Interviewer: The target is an endonuclease from Thermococcus: MDILFDFEPETVRDEEDLEKQLYQYLKARLGSRVTRQYPAGDQKIDIAVDGRVGIEIKIAESRSKLQRLAGQVLDYVEYFDEVIAVILDVGANVDIDNYIKKLRQLGAEVVVLEGDIKRKGRSREIIIKDARRKIIIR

The starting antibody Fv is: VH: QVQLQQPGADLVRPGVSVKLSCKASGYTSTKFFFNWVKQRPGQGLEWIGMIFNVSGLTRLSQKFKDKATLTVDKSSSTAYMQLSSPTSEDSAVYYCARNLGRPSEKIYWGQGTLVTVSA VL: DIVLTQSPASLTVSLGQRATISCRASKSLLNGNYNFLEWYQQKPGQPPKLLIYRASNLASGIPARFSGSGSRTDFTLTINPVEADDVATYYCQQNVERTVTFGGGTKLEIK

The two are predicted to dock like this:
Amino acid sequence: MDILFDFEPETVRDEEDLEKQLYQYLKARLGSRVTRQYPAGDQKIDIAVDGRVGIEIKIAESRSKLQRLAGQVLDYVEYFDEVIAVILDVGANVDIDNYIKKLRQLGAEVVVLEGDIKRKGRSREIIIKDARRKIIIR
Amino acid sequence: QVQLQQPGADLVRPGVSVKLSCKASGYTSTKFFFNWVKQRPGQGLEWIGMIFNVSGLTRLSQKFKDKATLTVDKSSSTAYMQLSSPTSEDSAVYYCARNLGRPSEKIYWGQGTLVTVSA
Amino acid sequence: DIVLTQSPASLTVSLGQRATISCRASKSLLNGNYNFLEWYQQKPGQPPKLLIYRASNLASGIPARFSGSGSRTDFTLTINPVEADDVATYYCQQNVERTVTFGGGTKLEIK
């Protein structure tokens, strides 16, 4: 079953905020089929649908975060029928296009969101600039 | 419309490696594992292993690690299983299937290839 | 590897009666909220045919007289009412981990 979504996140402060917003969006449409922090071996993927589709979220603010995401995708393709990587591009100098290509070669579907970091004192917010992205769950 | 095409039969001499094929076609997801399953006459199903069509990532059951080699040709959507040093114990029907090793509701089976290892 | 033990090995029932086939796993098949157990029907000379996925979900095109139940380590396939077309061997399969195993099979016959 193919499910087509237009996800429009609000301002987020971190990966947990983005995960919660995506979870709430999916939960409203799919109900109990959606689970957060779903077990896959010794790890937990951020969101799962039907225990079949796994979604991992990463803010692309460092190369090490993208390297970790690639390692996660390599593992997750053995546990999920479909793996979706949701990457928030914040304009960091991390060679994001190379990592997107690598993630697809490992078997993930890749969704890219664009955002700007705005700092206010010791805190930050990320303003999502291009929020209309379709997520296809099969 | 999903199809996994396998040759119907293969007659094999002992000790001569044989390479079985499984061609995927139809309107389905492009990312899946090919699985191989052995069934001897009158016996149950034995999982041999699986290979990811995107990356070639392979898992084999312990029993078959020295017997079977799995490969995939992504451009032709064809998986191969090579049986090394066949004996009479390798005479069986060999099925290919999609997605047995992951949670999926889109599981498809080929018709199987009957392998006969002659004396 | 997870061992799946099916019982009985063979089962004879009358047309119109209920058939019940058991599958017991050596390890829990629960991951998150789902039990990763499938049921297949196989007739001679044919590949297995998917009946039930994730323990209790009826596969597309399968009659509602087939049903699956159970959780964790104990699972049941129920055929009610049994029809002549149901003469076959039935297998359970798990895919909760990165390897696949099958039960030994249950042969259903009509008396």

All structures and binding effects here are computed predictions, not experimental measurements.

Numbering sequentially along each chain, is VH P103->S likely to harm binding?

Designer: No, it is predicted to help. Proline rests against target Y79, whereas serine lies against target R52. VH K31 also trades its salt bridge with target E109 for hydrogen bonds to the target backbone at V77 and F80. Removing the rigid proline may let CDR-H3 settle differently. This design becomes the incumbent, the base for further substitutions.

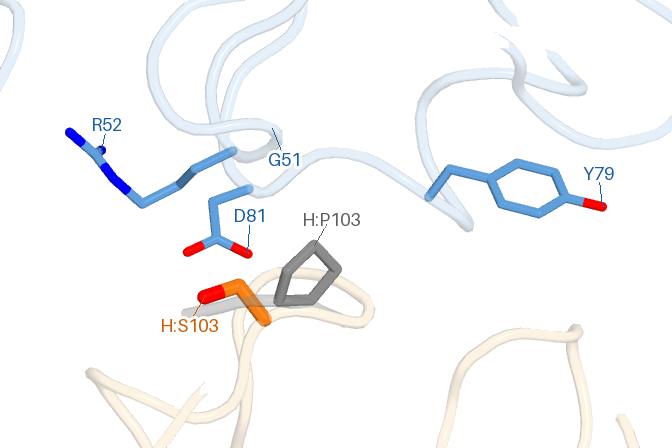
VH P103->S near target R52, Y79 and D81, with the old side chain gray, the new one orange and target residues blue. The close-ups each come from a single predicted structure, whose polar contacts are dashed; a bond that most other predictions lack is treated as absent in the text.

Interviewer: What's the predicted effect of VH G101->K + VH I107->T?

Designer: Positive. In CDR-H3, glycine's backbone hydrogen bond to target D81 gives way to a lysine that lies along target E78 and Y79 and bonds to the E78 backbone. VH K31 regains its bridge to target E109. VH position 107 has no lasting target contact before or after, but either substitution could contribute. Both carry forward.

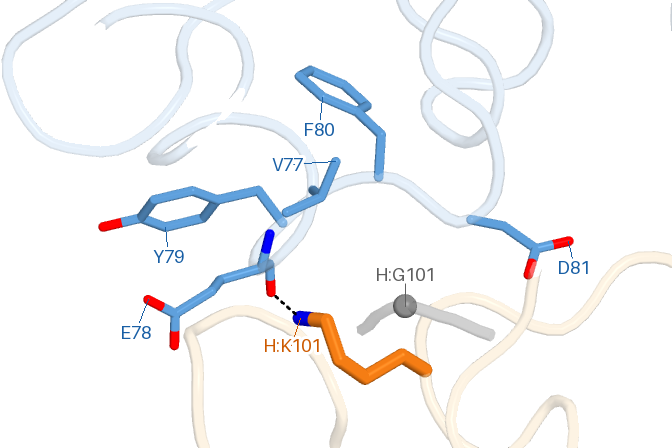
VH G101->K beside target E78, Y79 and D81.

Interviewer: Say whether VH F33->I + VL R98->E raises predicted binding.

Designer: It doesn't; it lowers it sharply. In the incumbent, VH F33 touches target V77, while VL R98 forms a salt bridge with target E78 and a hydrogen bond with target Y79. This design cannot be placed reliably, so its contacts are unknown. Repulsion between glutamates is plausible, but losing the aromatic ring may also matter.

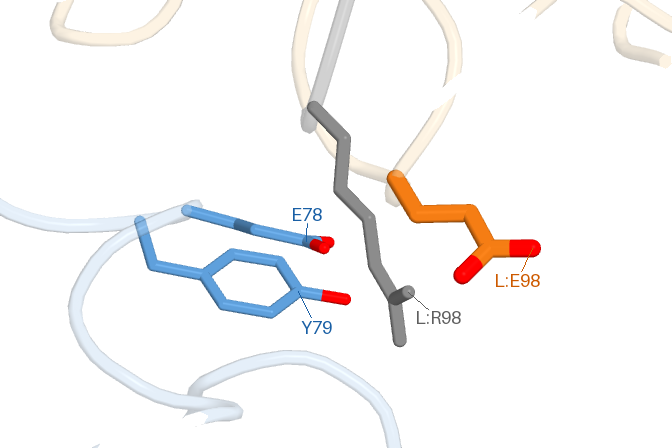
VL R98->E with target E78 and Y79.

Interviewer: Is VH R59->K + VL R98->Y likely to be harmful?

Designer: Yes, the predicted loss is large. Lysine preserves the salt bridge from VH position 59 to target E78. Tyrosine only grazes that glutamate, giving up the bridge VL R98 makes and its bond to target Y79. That points toward the VL substitution, though neither is tested alone.

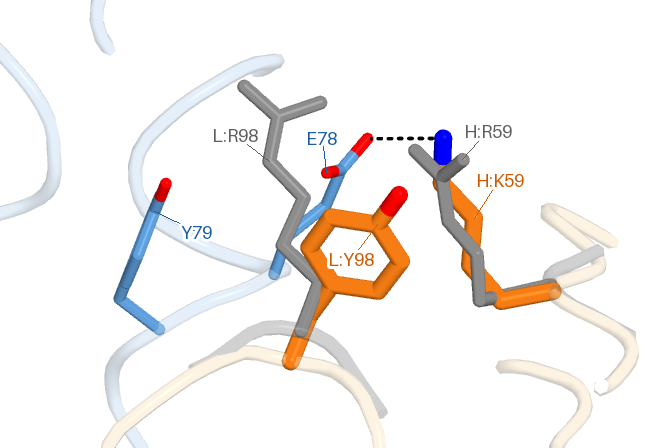
VL R98->Y and VH R59->K beside target E78 and Y79.

Interviewer: What's the expected effect of VH L57->H?

Designer: Negative. This CDR-H2 leucine sits against target L74 and E78. Histidine adds a hydrogen bond to E78 but leaves L74, and VH F52 loses contact with target V77. The polar bond apparently fails to repay the lost nonpolar packing.

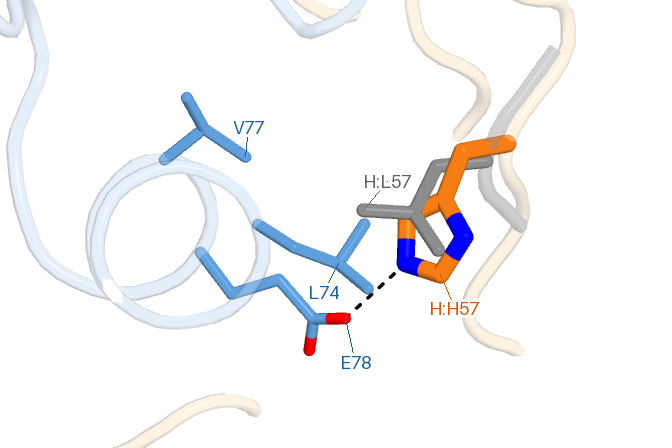
VH L57->H near target L74, V77 and E78.

Interviewer: Does VH K31->R + VH V54->I + VH N99->E raise modelled binding?

Designer: It doesn't; binding is about flat. Arginine keeps the bridge to target E109 and adds a bond to the target G107 backbone, while isoleucine extends from target Q105 to G107. However, the arginine approaches positive target R104, and the new glutamate sits near negative target D81. Gains and repulsions may cancel. The incumbent stays.

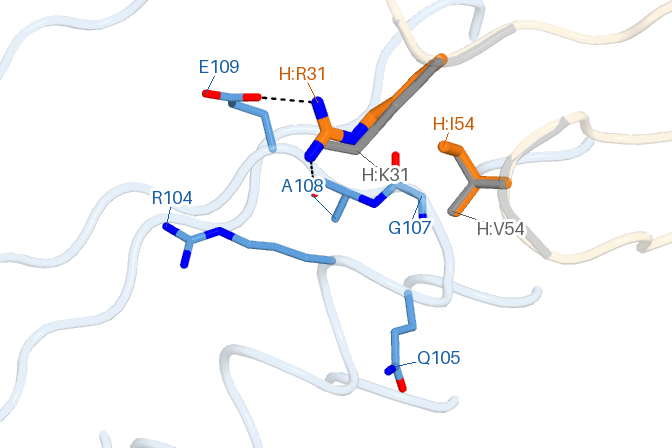
VH K31->R and VH V54->I near target R104, Q105, G107 and E109.

Interviewer: Is VH K101->A + VH R102->I likely to hurt binding?

Designer: Yes, severely, by prediction. VH K101 hydrogen-bonds to the target backbone at E78, and VH R102 does so at G51 and Y79. Neither replacement side chain can donate such bonds, and CDR-H3 loses positive charge beside an acidic surface. That explanation is tentative, since no dependable bound arrangement emerges.

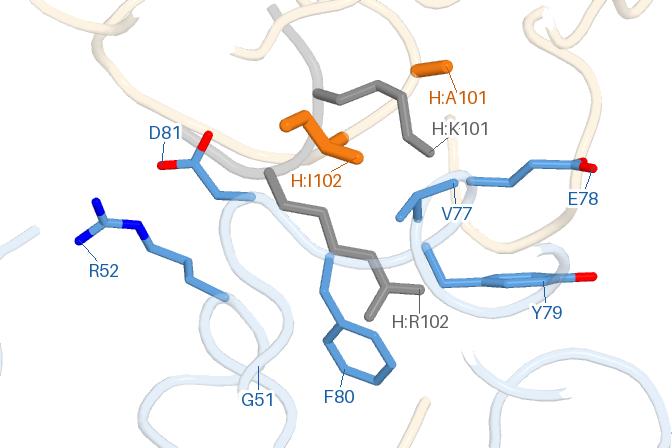
VH K101->A and VH R102->I with target G51, E78 and Y79.

Interviewer: What's the computed effect of VH S103->A + VL N33->F + VL Y34->V?

Designer: Strongly negative. Alanine loses serine's faint contact with target R52. In CDR-L1, phenylalanine cannot reproduce asparagine's hydrogen bond to target T35, and valine only brushes target Y38 and D50, where tyrosine covers both and G51. Losing that broad ring is a plausible cause, though the blame cannot be divided.

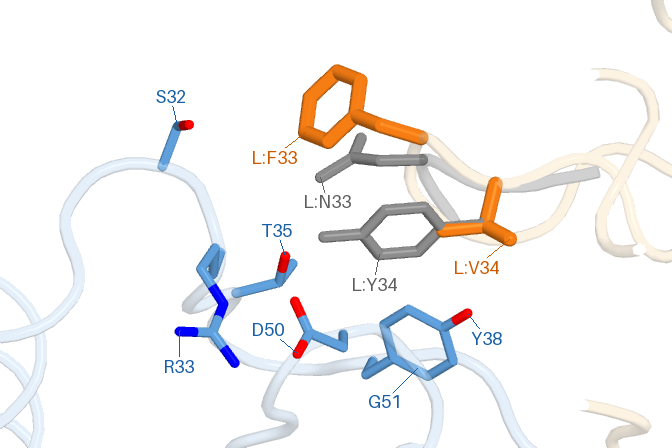
VL N33->F and VL Y34->V near target T35, Y38, D50 and G51.

Interviewer: Say whether VH S103->Y + VL N31->L is expected to raise binding.

Designer: It isn't; predicted binding falls steeply. The tyrosine meets target D81 instead of skimming target R52. Leucine retains the backbone bond to target Y38 but loses asparagine's side-chain bonds to Y38 and the target P39 backbone. VL N33 also releases target T35. This CDR-L1 site seems to favor a polar group, though added bulk in CDR-H3 may hurt too.

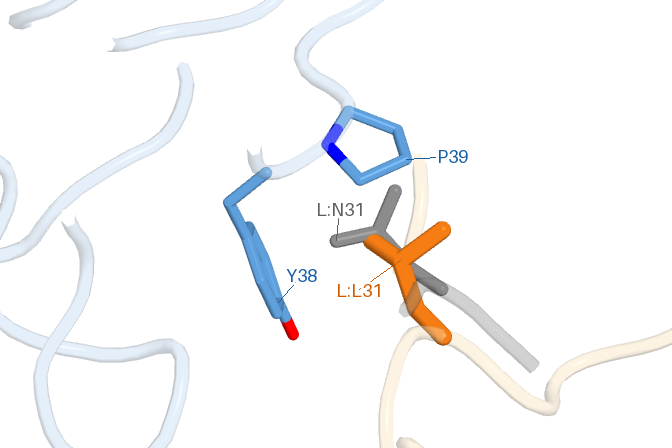
VL N31->L beside target Y38 and P39.

Interviewer: Is VH L57->F + VH R59->I + VH S104->G likely to be harmful?

Designer: Yes, very harmful in the prediction. Phenylalanine keeps leucine's contacts and adds target V77, but VH F52 loses that same valine. Isoleucine touches target E78 without pairing with its charge, and glycine drops a marginal contact with target R52. The missing salt bridge is a reasonable suspect, though it is not isolated.

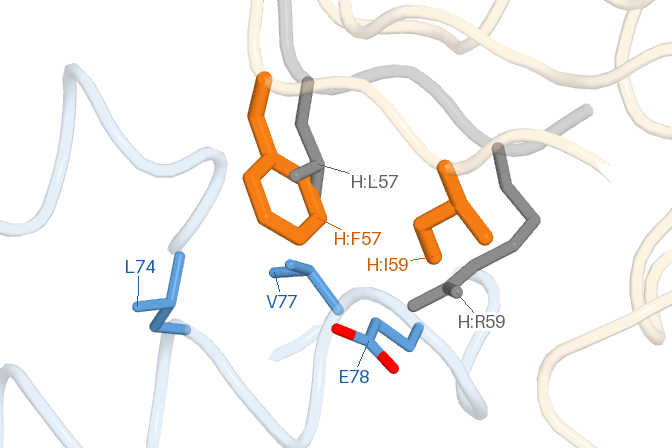
VH L57->F and VH R59->I near target L74, V77 and E78.

Interviewer: What's the modelled effect of VL Y34->F?

Designer: Neutral. Phenylalanine covers target Y38, D50 and G51 just as tyrosine does, so the hydroxyl appears dispensable. Alongside the earlier valine design, this suggests that the ring is what counts. The incumbent keeps tyrosine.

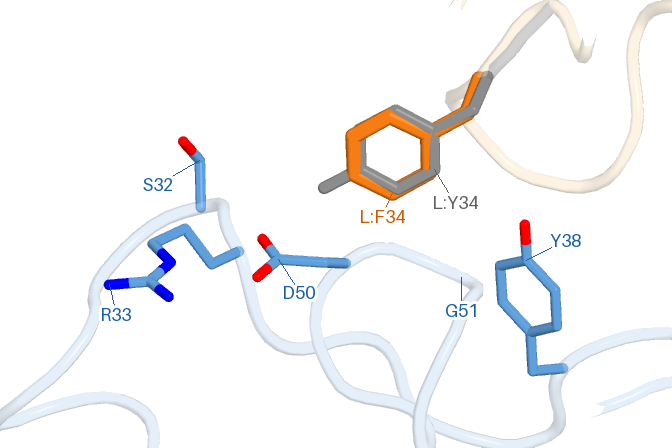
VL Y34->F beside target Y38, D50 and G51.

Interviewer: Does VH R102->H + VL Y34->F + VL E97->S raise predicted binding?

Designer: It doesn't; it lowers it. The shorter histidine still bonds to the target backbone at Y79, but no longer at G51. Phenylalanine here loses target Y38, and serine gives up glancing contacts with target E78 and Y79. Since VL Y34->F is neutral alone, the cost probably comes from the other substitutions or the combination.

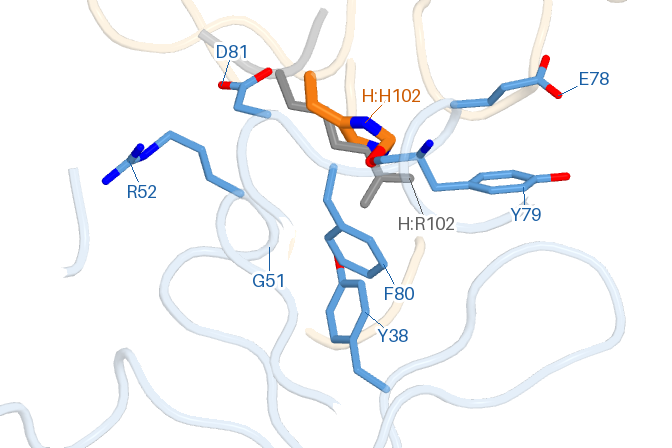
VH R102->H near target G51, Y79 and D81.

Interviewer: Is VH R102->F likely to harm binding?

Designer: No, it is predicted to be neutral. Arginine's bonds to the target backbone disappear, but the ring spreads across target E78, Y79, F80 and D81, and VL R98 gains a salt bridge with target D75. These contacts seem to compensate, so positive charge looks optional here. The incumbent is unchanged.

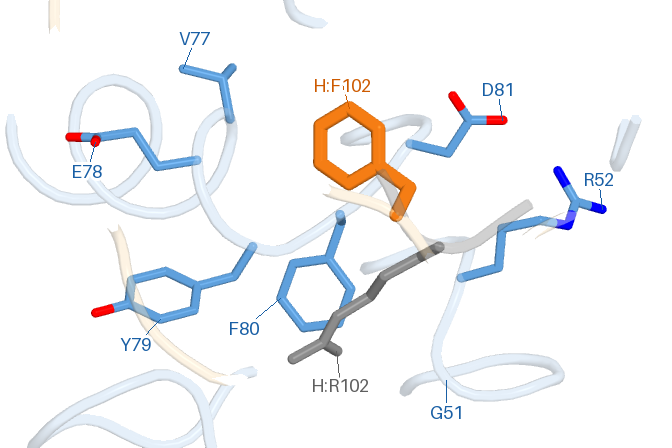
VH R102->F beside target E78, Y79, F80 and D81.

Interviewer: What's the expected effect of VH R102->D?

Designer: Negative. Aspartate loses the bonds to the target backbone at G51 and Y79 and offers no broad surface in return. It also puts a negative charge near target D81, which probably repels it.

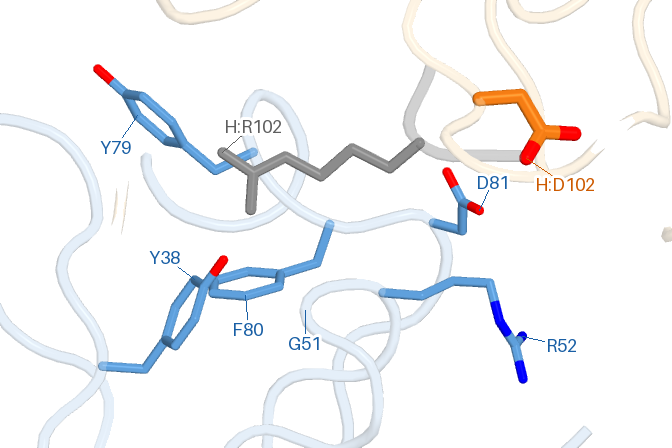
VH R102->D near target G51, Y79 and D81.

Interviewer: Say whether VH L57->N raises computed binding.

Designer: It doesn't; it lowers it. Asparagine hardly reaches target L74 and no longer rests on target E78. Farther away, VL N31 loses a hydrogen bond and packing with target Y38. As with histidine, a polar side chain seems a poor substitute for leucine against this helix.

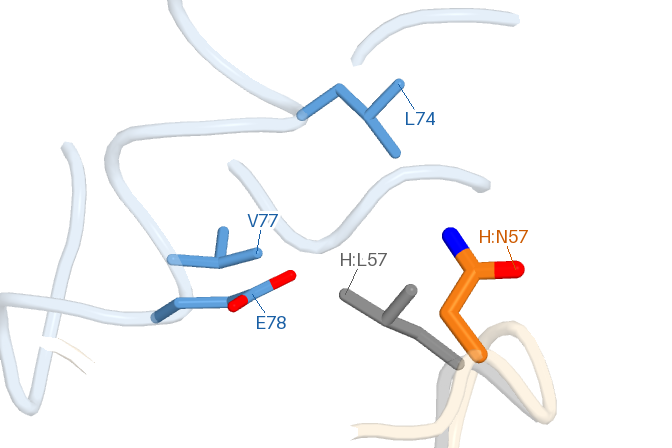
VH L57->N near target L74, V77 and E78.

Interviewer: Is VH S29->G + VH R102->K likely to be harmful?

Designer: Yes, weaker binding is predicted. Glycine removes a faint CDR-H1 contact with target R138. Lysine stays against target Y79 but lacks arginine's bonds to the target backbone. Charge alone may not replace arginine's branched hydrogen-bonding tip, although glycine could also loosen its own loop.

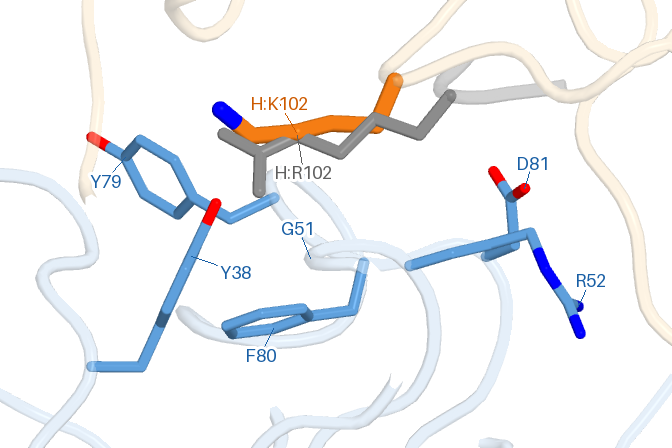
VH R102->K near target G51, Y79 and D81.

Interviewer: What's the predicted effect of VH V54->L + VH K101->G + VH E105->D?

Designer: Positive. Aspartate forms a salt bridge with target R52, where the incumbent's glutamate has no stable contact. Leucine swaps valine's packing on target Q105 for light contact along R104 to G107. Glycine gives up lysine's hold on target E78 and Y79, but VH F33 and VH M50 now meet E78, and VH L100 meets target D81. The bridge and the repacking may both help, though no substitution can take sole credit. All three enter the incumbent.

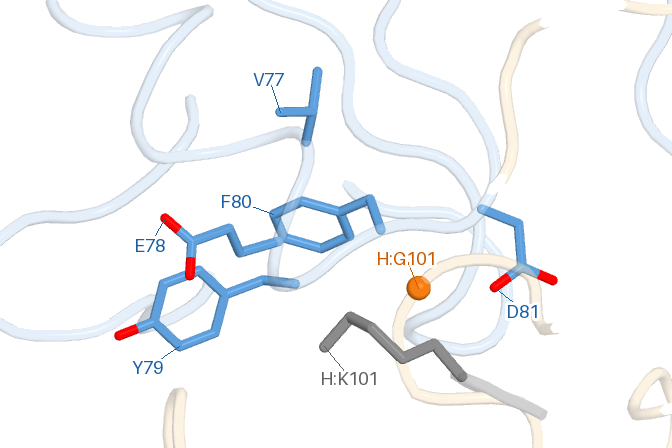
VH K101->G beside target V77, E78, Y79, F80 and D81.

Interviewer: Which design is best overall?

Designer: That one, with predicted binding far better than at the start. It carries VH V54->L + VH P103->S + VH E105->D + VH I107->T, and VH position 101 is glycine again. Its sequence is: VH: QVQLQQPGADLVRPGVSVKLSCKASGYTSTKFFFNWVKQRPGQGLEWIGMIFNLSGLTRLSQKFKDKATLTVDKSSSTAYMQLSSPTSEDSAVYYCARNLGRSSDKTYWGQGTLVTVSA VL: DIVLTQSPASLTVSLGQRATISCRASKSLLNGNYNFLEWYQQKPGQPPKLLIYRASNLASGIPARFSGSGSRTDFTLTINPVEADDVATYYCQQNVERTVTFGGGTKLEIK

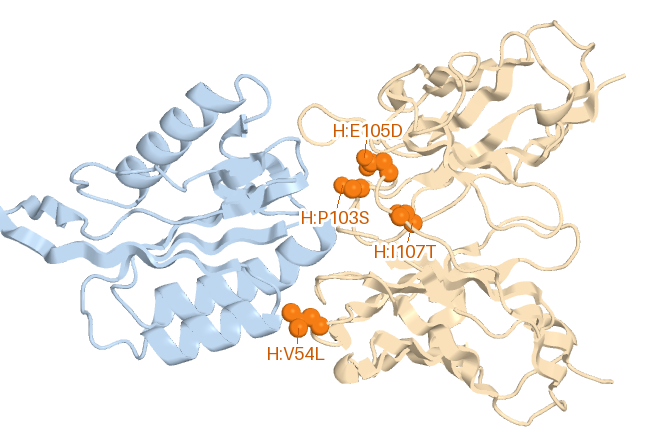
The final complex, with the target pale blue, the binder pale orange and side chains that differ from the start as orange spheres.

Interviewer: What does this target want from a binder?

Designer: The predictions favor positive charge and nonpolar packing around its acidic helix. VH R59 and VL R98 pair with target E78, and the latter also with target D75, while VH F33, M50, F52 and L57 together cover target L74, V77 and E78. VH K31 pairs with target E82 and E109.

In CDR-H3, they favor a small polar residue at VH 103, where serine ends up bonding to target R52 and D81, and an aspartate at VH 105 facing R52. VH 102 can be arginine, bonding to the target backbone, or phenylalanine, packing broadly. In CDR-L1, they favor a hydrogen-bonding asparagine at VL 31 for target Y38 and P39, and an aromatic ring at VL 34.

They argue against polar replacements at VH 57 and an acid at VH 102. Less certainly, because those substitutions come in combinations, they also discourage removing the positive charges around target E78 or stripping CDR-L1 of its hydrogen bonds and its ring.